# Editing a minibinder against 3-deoxy-manno-octulosonate cytidylyltransferase

Target, the enzyme from *Saccharophagus degradans*: MNFIVVIPARFASSRLPGKPLADIAGKPMIQWVYERAKLSDASKVIVATDNQQVFDTVKEFGGEVLMTSPKHESGTDRLQEVAQQLGLAKDEIIVNVQGDEPLIPPAVINQVAANIQGNSWASAATLSEPLVESEMVFDPNAVKVVSDVNGAALYFSRAPIPWYRDEYQQPVSQVAPRTDGLVQRHIGIYAYKVNLLNQFVQWPMSALEAVEKLEQLRILSNGKKIHIAPSCELVPGGVDTQADLDRVRAKLKSS

Starting minibinder, 93 residues: MAKIKLVIGIPEEGEVASEVDVDGITVWVVSIYYDKYEGVYKLVAWINDKDGKLTEHNIEKPEASEENIEEAVEELKEILKEYGVELVEYEVR

Computed backbone of the complex, before any changes:
Amino acid sequence: MNFIVVIPARFASSRLPGKPLADIAGKPMIQWVYERAKLSDASKVIVATDNQQVFDTVKEFGGEVLMTSPKHESGTDRLQEVAQQLGLAKDEIIVNVQGDEPLIPPAVINQVAANIQGNSWASAATLSEPLVESEMVFDPNAVKVVSDVNGAALYFSRAPIPWYRDEYQQPVSQVAPRTDGLVQRHIGIYAYKVNLLNQFVQWPMSALEAVEKLEQLRILSNGKKIHIAPSCELVPGGVDTQADLDRVRAKLKSS
Amino acid sequence: MAKIKLVIGIPEEGEVASEVDVDGITVWVVSIYYDKYEGVYKLVAWINDKDGKLTEHNIEKPEASEENIEEAVEELKEILKEYGVELVEYEVR
């Protein structure tokens, strides 16, 4: 099973400046992510950045890194540039591991790669987890996903999908927890075929993507299929804010 | 000495309250917030200097009292002076 992990790492962040370089127990966050990804079955792990300080930091700790265009509008465009720079064939697989996930389990990286390889109809693969708490079901920051019996994603939405016609007629505070496993929250780790990345950069933003602010809807809107399955283990939250950084620092300082 | 104005917020999750670019230096101020892992309140400033070197400055206080907020801002002023930046006005929200 051959796949490549690409870790996109931009310097600019709206919530935490210089996020890839933030220190966690004596190592920059990007180094933690890189080392976690190296524990997967990936044949190569590479950081893709638009910033010289990030580039130099990765070189300093002995990691592989590529300079990519600062003009990319999305992380997916950056992945396609990496595929082009490495001369990857269209059937090769890239797993996108975010530079702000220092606790990413290697097994989850392996899972999403295996899922796209095992489902030839899929152009991309991603993961989900059961969503139990009703307040989270109605939280627009929790992305919900519904799929068919083969694991093909039917839709992703910030809305509470599927809609429980009887149960959702009452205030959220009175809606019972979801225990049937039908409500799934999207976990934003992806595997892609390089061919999909090459097509993706040619497609304009789709109407559904623009309304939902969900980039994966461009894939669905263009008639390509995304495999989805529940993750094999808990995927810890990434680092978006200073408070997230405090949490991860506390968890890793004893390890 | 370059002069800036800042907003100091008091949100629960440590969000960026101000971002100021001046004279090739960028200053981000994270609102004062409670760090439950260290058991202290923090005012955090991230400063990217003229050479592109990013530094995190943590100012810790035992409580988010008005006096402690004022002391934290005075400490921030001294840190900013090391970068050639003068904080001339701030607002607490």
């Amino acid at each position: 099973m051959n796949f490549i992990v690409v870790i996109p790492a931009r310097f600019a962040s709206s919530r935490l400046p210089g996020k890839p370089l933030a220190d966690i127990a004596g190592k920059p966050m990007i180094q933690w992510v890189y080392e976690r990804a190296k524990l997967s079955d990936a044949s190569k792990v590479i950081v893709a950045t638009d910033n010289q300080q990030v580039f130099d930091t990765v070189k300093e700790f002995g990691g592989e890194v590529l300079m990519t265009s600062p003009k990319h509008e999305s992380g997916t465009d950056r992945l396609q540039e990496v595929a082009q720079q490495l001369g990857l064939a269209k059937d090769e697989i890239i797993v996108n591991v975010q530079g702000d996930e220092p606790l990413i389990p290697p097994a989850v990286i392996n899972q999403v790669a295996a899922n796209i390889q095992g489902n030839s109809w899929a152009s991309a693969a991603t993961l989900s987890e059961p969503l139990v708490e009703s307040e989270m079901v109605f939280d627009p920051n929790a992305v919900k996903v519904v799929s068919d019996v083969n694991g093909a994603a039917l839709y992703f939405s910030r809305a509470p999908i599927p809609w429980y016609r009887d149960e959702y007629q009452q205030p959220v505070s009175q809606v019972a927890p979801r225990t049937d496993g039908l409500v799934q929250r999207h976990i934003g780790i992806y595997a892609y075929k390089v061919n999909l990345l090459n097509q993706f950069v040619q497609w304009p933003m789709s109407a559904l993507e623009a309304v939902e602010k969900l980039e994966q809807l461009r894939i669905l809107s263009n008639g390509k299929k995304i495999h989805i399955a529940p993750s094999c283990e808990l995927v810890p939250g990434g680092v978006d804010t200073q408070a997230d950084l405090d949490r991860v620092r506390a968890k890793l300082k004893s390890s | 000495m370059a002069k800036i104005k800042l907003v100091i917020g008091i949100p629960e999750e440590g969000e960026v309250a101000s971002e100021v670019d001046v004279d090739g230096i960028t200053v981000w101020v994270v609102s004062i917030y409670y760090d439950k892992y260290e058991g202290v309140y923090k005012l955090v400033a991230w400063i990217n200097d003229k050479d592109g070197k990013l530094t995190e400055h943590n100012i810790e206080k035992p409580e988010a009292s008005e006096e402690n907020i004022e002391e934290a801002v005075e400490e921030l002023k001294e840190i900013l002076k090391e970068y050639g930046v003068e904080l001339v006005e701030y607002e607490v929200r």

The target site had two main parts: a largely nonpolar loop patch around Phe11, Leu16, Pro17 and Gly18, and a more polar helical stretch from Gln242 to Lys253. The binder faced both mainly with side chains from its strands.

All structures and binding outcomes here were computed rather than measured. Each step edited the best design so far, called the reference, and was compared with it.

## 1. p.Lys42Tyr + p.Gly52His + p.Glu56Thr

According to the structural model, these edits sharply decreased binding. In the reference, the binder's Lys42 (strand 5) formed a salt bridge with target Asp246. On strand 6, Glu56 paired with target Arg249 and hydrogen-bonded to Gln242, while Gly52 grazed target Gln53.

The variant could not be placed reliably, so its contacts were unknown. Removing complementary charges was a plausible cause, although added bulk at position 52 may also have mattered.

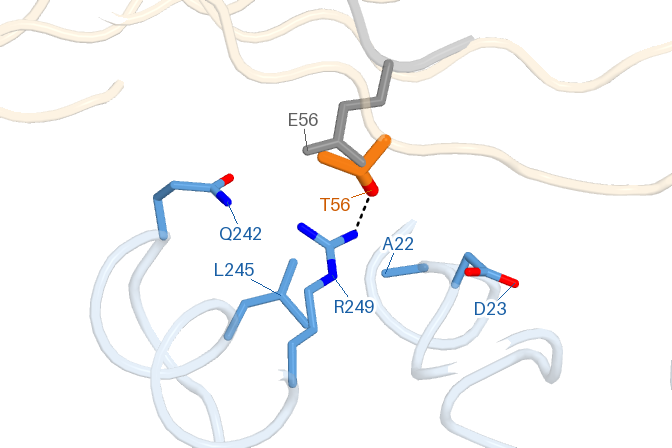
The p.Glu56Thr edit, with the old side chain in gray, the new one in orange, and target residues including Gln242 and Arg249 in blue. Only one of the repeated predictions is pictured each time, with dashes for its possible hydrogen bonds; only those that persist from model to model count as bonds in the text.

## 2. p.Tyr33Phe + p.Tyr37Asp

With this pair, the binder was predicted to bind less readily. Phenylalanine at position 33 (strand 4) lacked tyrosine's hydroxyl and lost the hydrogen bond to target Asp246, resting against Gln242 and Ala243. The binder's loop residue Tyr37 had lain across target Asp246, Arg247 and Ala250, whereas the shorter aspartate reached only Ala250. Either loss could have hurt, as could extra negative charge near Asp246.

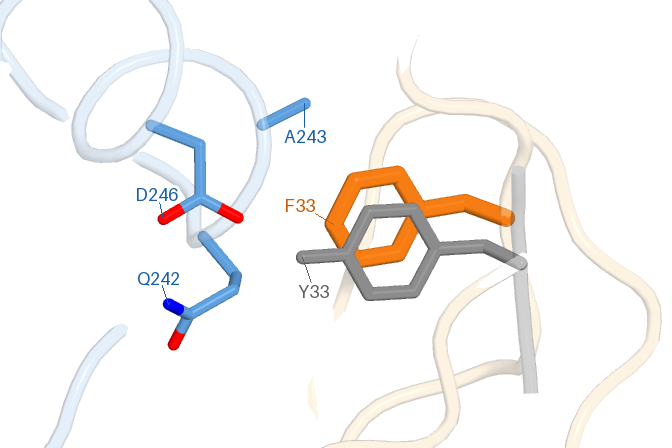
The p.Tyr33Phe edit beside target Gln242, Ala243 and Asp246.

## 3. p.Trp28Val + p.Asn48Phe + p.Glu56Tyr

The prediction for this step was a major setback. The binder's Trp28 (strand 3) had leaned on target Pro17, and its Asn48 (strand 5) had brushed target Phe11. No dependable complex emerged for the variant. Valine offered much less surface than tryptophan, and tyrosine could not replace the charge of Glu56, so either edit might have been responsible.

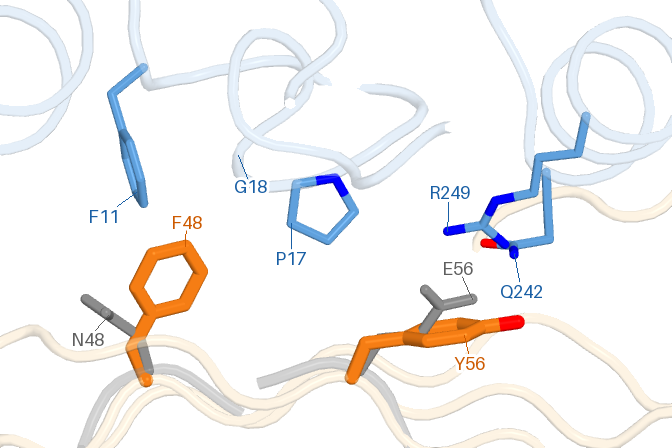
The p.Glu56Tyr and p.Asn48Phe edits overlaid on the reference pose, near target Phe11, Gln242 and Arg249.

## 4. p.Val30Tyr + p.Val44His + p.Trp46Tyr

This variant was modelled as a far worse binder than the reference. The binder's Val30 (strand 3) and Val44 (strand 5) had both touched target Gln242. Their replacements kept that contact and added hydrogen bonds, Tyr30 to the target's Arg15 backbone and His44 to Gln242.

On strand 5, Tyr46 preserved tryptophan's contacts with target Leu16, Pro17 and Gln242 but missed Ala22 and Leu245. Binder Glu56 also lost its hydrogen bond to Gln242. The new polar contacts apparently could not repay these losses.

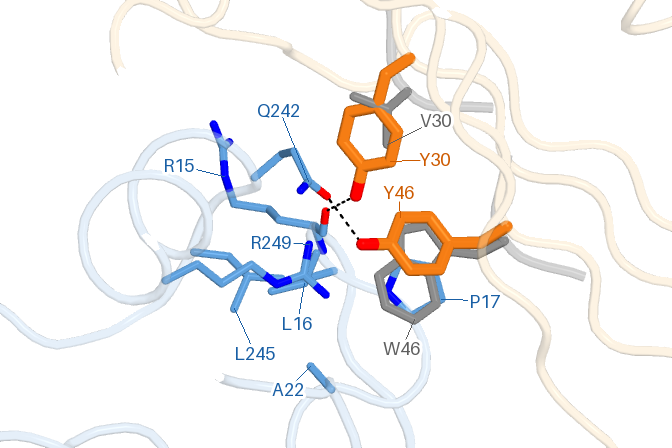
The p.Trp46Tyr and p.Val30Tyr edits among target Arg15, Pro17, Ala22, Gln242 and Leu245.

## 5. p.Asn48Gln + p.Thr55Glu

These edits left the binder's predicted grip about as it was. The longer Gln48 settled against target Phe11, while position 55 (strand 6) made no lasting target contact before or after. The closer contact brought no evident benefit, and the starting design remained the reference.

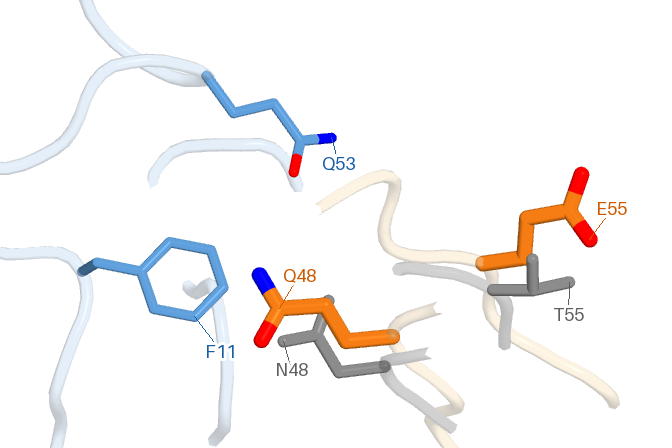
The p.Asn48Gln and p.Thr55Glu edits with target Phe11 and Gln53.

## 6. p.Asn48Leu + p.Leu54Met + p.Glu56Leu

Relative to the reference, computed affinity was greatly lowered. The binder's Leu54 (strand 6) had rested on target Phe11 and Gly18, but the variant's position was too uncertain to show what methionine did. Leucine at 56 could form neither a salt bridge nor a side-chain hydrogen bond, which again cast suspicion on the loss of Glu56.

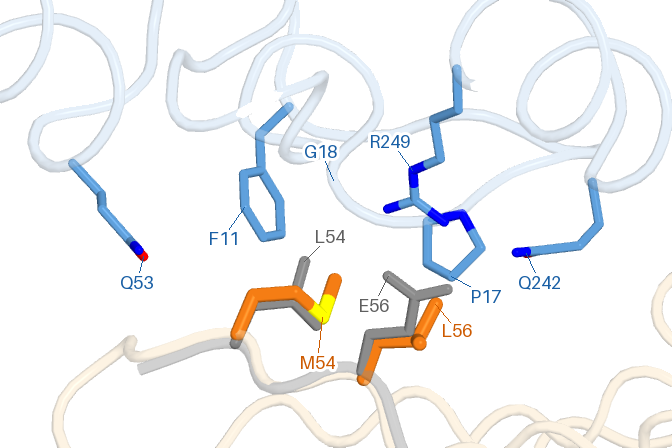
The p.Leu54Met and p.Glu56Leu edits overlaid on the reference pose, near target Phe11, Gly18, Gln242 and Arg249.

## 7. p.Trp46Phe + p.Leu54Val + p.Glu56Ile

The model indicated that this combination severely decreased binding, and it gave no trustworthy bound arrangement. The edits shrank the binder's side chains at 46 and 54, facing the target loop, and removed the groups at 46 and 56 that had hydrogen-bonded to target Gln242. Nonpolar character alone seemed a poor substitute for reach and polar pairing.

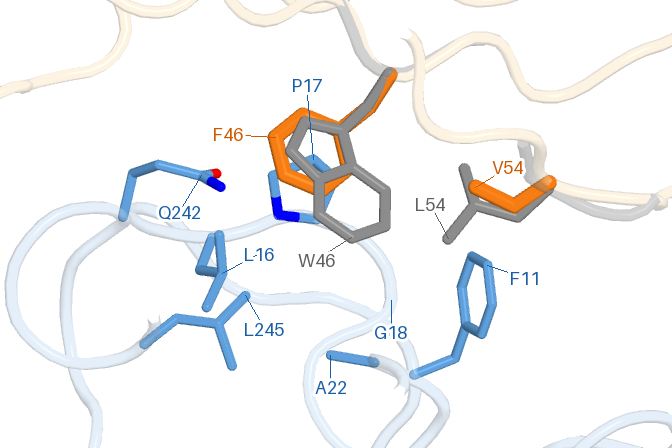
The p.Trp46Phe and p.Leu54Val edits overlaid on the reference pose, near target Phe11, Leu16, Pro17 and Gln242.

## 8. p.Val44Phe + p.Leu54Phe

Carrying these phenylalanines, the binder was expected to bind less readily. Its Phe54 added target Pro17 to the contacts leucine had made, and Phe44 still met target Gln242. However, binder Val30 lost touch with Gln242, Tyr33 no longer nestled against target Asp246, and Glu38 lost its salt bridge to target Lys253. Bulk at 44 may have disturbed the fit along the helix, though neither edit was tested alone.

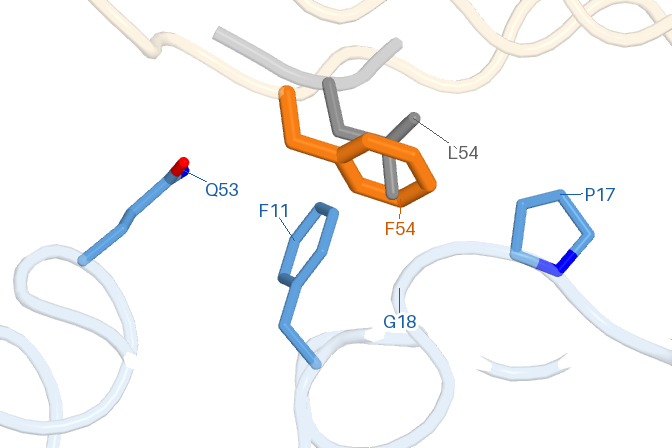
The p.Leu54Phe edit beside target Phe11, Pro17 and Gly18.

## 9. p.Tyr33Arg + p.Val44His

In prediction, this pair amounted to a large setback. Both original binder residues had contacted target Gln242, and Tyr33 had also hydrogen-bonded to Asp246. Arginine could in principle pair with that aspartate, but no credible complex was obtained. Losing the aromatic ring, or crowding Gln242 with histidine, might have explained the result.

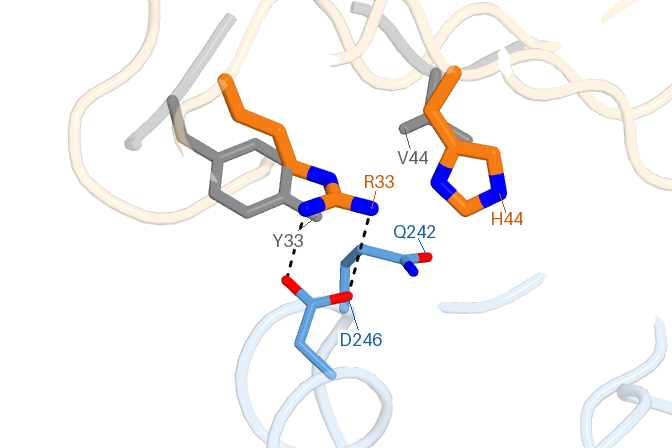
The p.Tyr33Arg and p.Val44His edits with target Gln242 and Asp246.

## 10. p.Val16Ile + p.Leu54Tyr + p.Asn68Met

This variant was a better predicted binder than the reference. Its Tyr54 kept target Phe11 and Gly18, reached Pro17 and Leu21, and hydrogen-bonded to the Pro17 backbone. In a binder loop, Ile16 pressed against Pro17, which valine had only skimmed. Met68 (helix 1) had no persistent target contact. Elsewhere, binder Trp28 gained contact with target Phe11, and Asn48 a hydrogen bond to target Gln53.

Tyrosine plausibly suited this patch because its ring could cover nonpolar surface while its hydroxyl bonded to exposed backbone, but its contribution was not isolated. All three edits were carried forward.

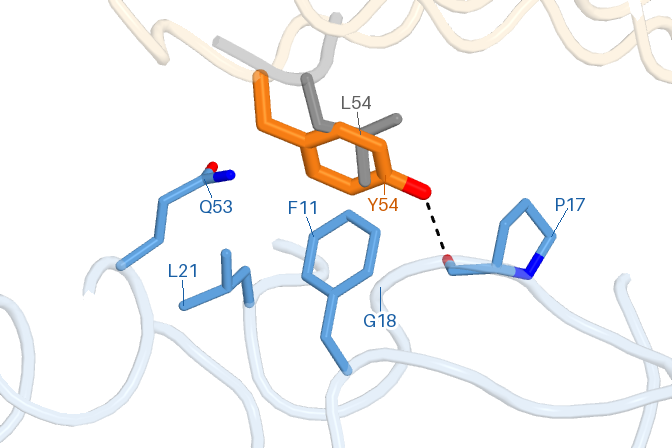
The p.Leu54Tyr edit among target Phe11, Pro17, Gly18 and Leu21.

## 11. p.Gly9Glu + p.Ser18Asp + p.Ala64Val

These edits loosened the binder's modelled grip. Its positions 9 (strand 1), 18 (strand 2) and 64 (a loop) had no stable target contact in either design. The hydrogen bond from binder Asn48 to target Gln53 disappeared, but the contacts offered no direct explanation.

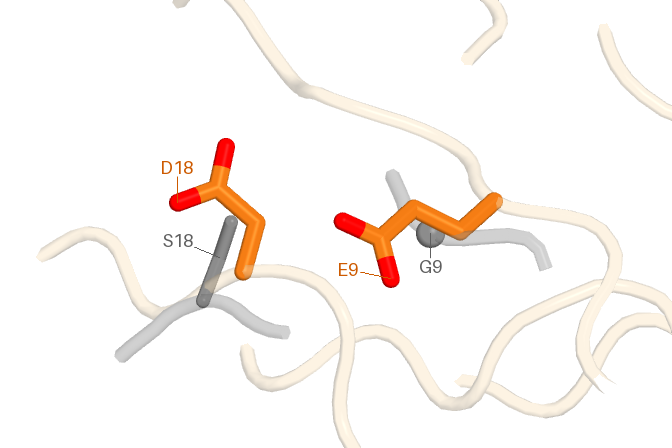
The p.Gly9Glu and p.Ser18Asp edits, with no target residue near enough to draw.

## 12. p.Ala2Gly + p.Pro11Ser

Compared with the reference, predicted affinity was raised. Neither binder position, 2 on strand 1 or 11 in a loop, steadily engaged the target before or after. Yet binder Glu13 gained packing and a backbone hydrogen bond with target Thr241, and Tyr33 reached target Ala243. Replacing a rigid proline may have let the loop settle closer, although the glycine could have contributed. Both edits joined the reference.

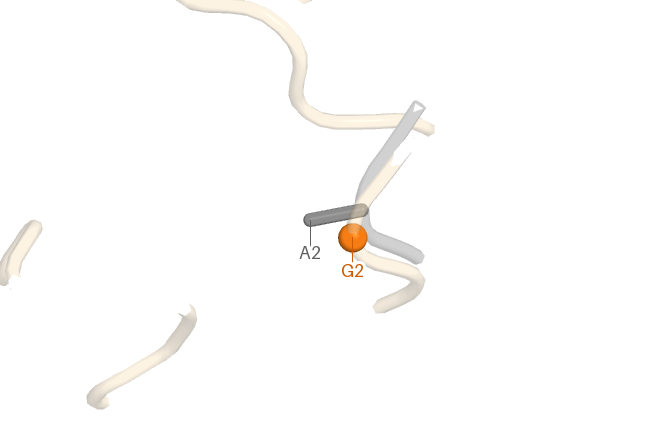
The p.Ala2Gly edit, with no target residue close enough to show.

## 13. p.Glu13His + p.Trp28Phe

According to the model, these edits left binding essentially unaffected, and they were not kept. The binder's His13 retained glutamate's contacts with target Thr241 and Ala243, probably because the hydrogen bonds there relied on backbone atoms. Its Phe28 covered target Phe11 and Pro17 as tryptophan had, suggesting that a smaller aromatic ring sufficed.

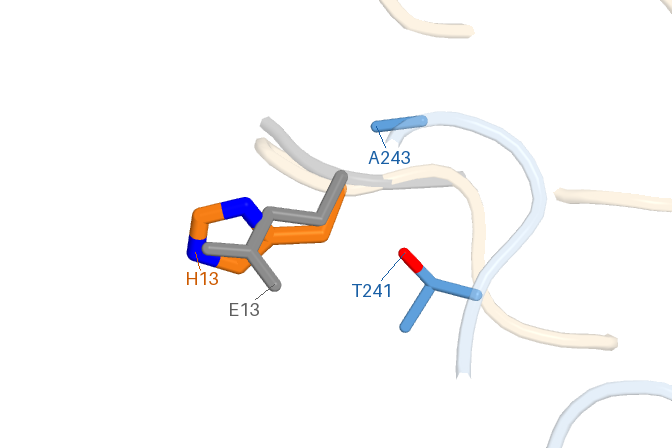
The p.Glu13His edit beside target Thr241 and Ala243.

## 14. p.Ile16Gln + p.Val44Thr + p.Tyr54Leu

So edited, the binder was predicted to bind far less readily. Its Leu54 touched only target Gly18, giving up Phe11, Pro17, Leu21 and the backbone hydrogen bond. Gln16 merely grazed target Arg15 and Pro17, where isoleucine had sat closely, while Thr44 maintained contact with target Gln242. These losses supported the inference that covering the target loop mattered.

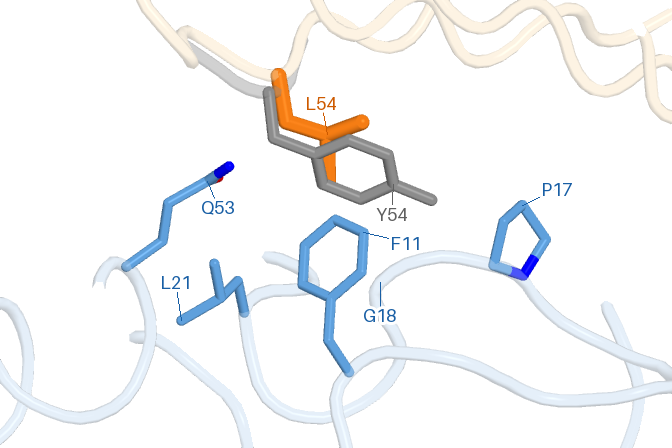
The p.Tyr54Leu edit with target Phe11, Pro17, Gly18 and Leu21.

## The resulting design and its lessons

The best design came from step 12 and carried p.Ala2Gly + p.Pro11Ser + p.Val16Ile + p.Leu54Tyr + p.Asn68Met. It was predicted to bind far better than the start, with a confidently modelled interface.

Final sequence: MGKIKLVIGISEEGEIASEVDVDGITVWVVSIYYDKYEGVYKLVAWINDKDGKYTEHNIEKPEASEEMIEEAVEELKEILKEYGVELVEYEVR

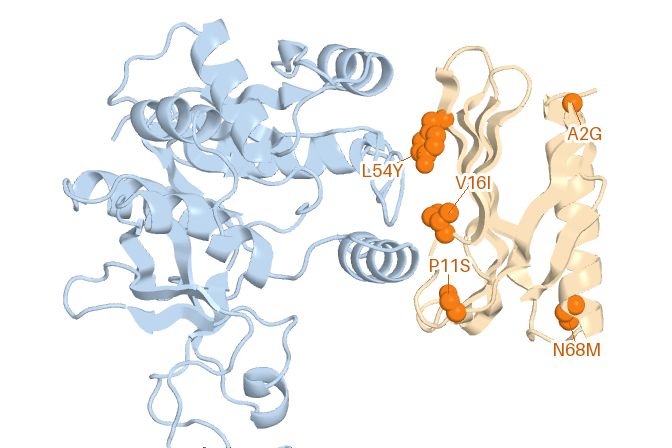
The final complex, with the target in pale blue, the binder in pale orange, and side chains that differ from the start as orange spheres.

Against the target loop, the predictions favored broad nonpolar coverage: binder Ile16, an aromatic ring at 28, Trp46 spanning loop and helix, and Tyr54 bonding to the backbone of target Pro17. Along the target helix, they favored binder Tyr33 and Tyr37, compact valines at 30 and 44, and Lys42 and Glu56 opposite target Asp246 and Arg249. Binder position 13 appeared to work mainly through its backbone.

They disfavored variants that removed Glu56, shrank Trp46, enlarged Val44 or replaced Tyr33, although each of those edits always came with others. New contacts in one place tended not to help when established ones were lost elsewhere.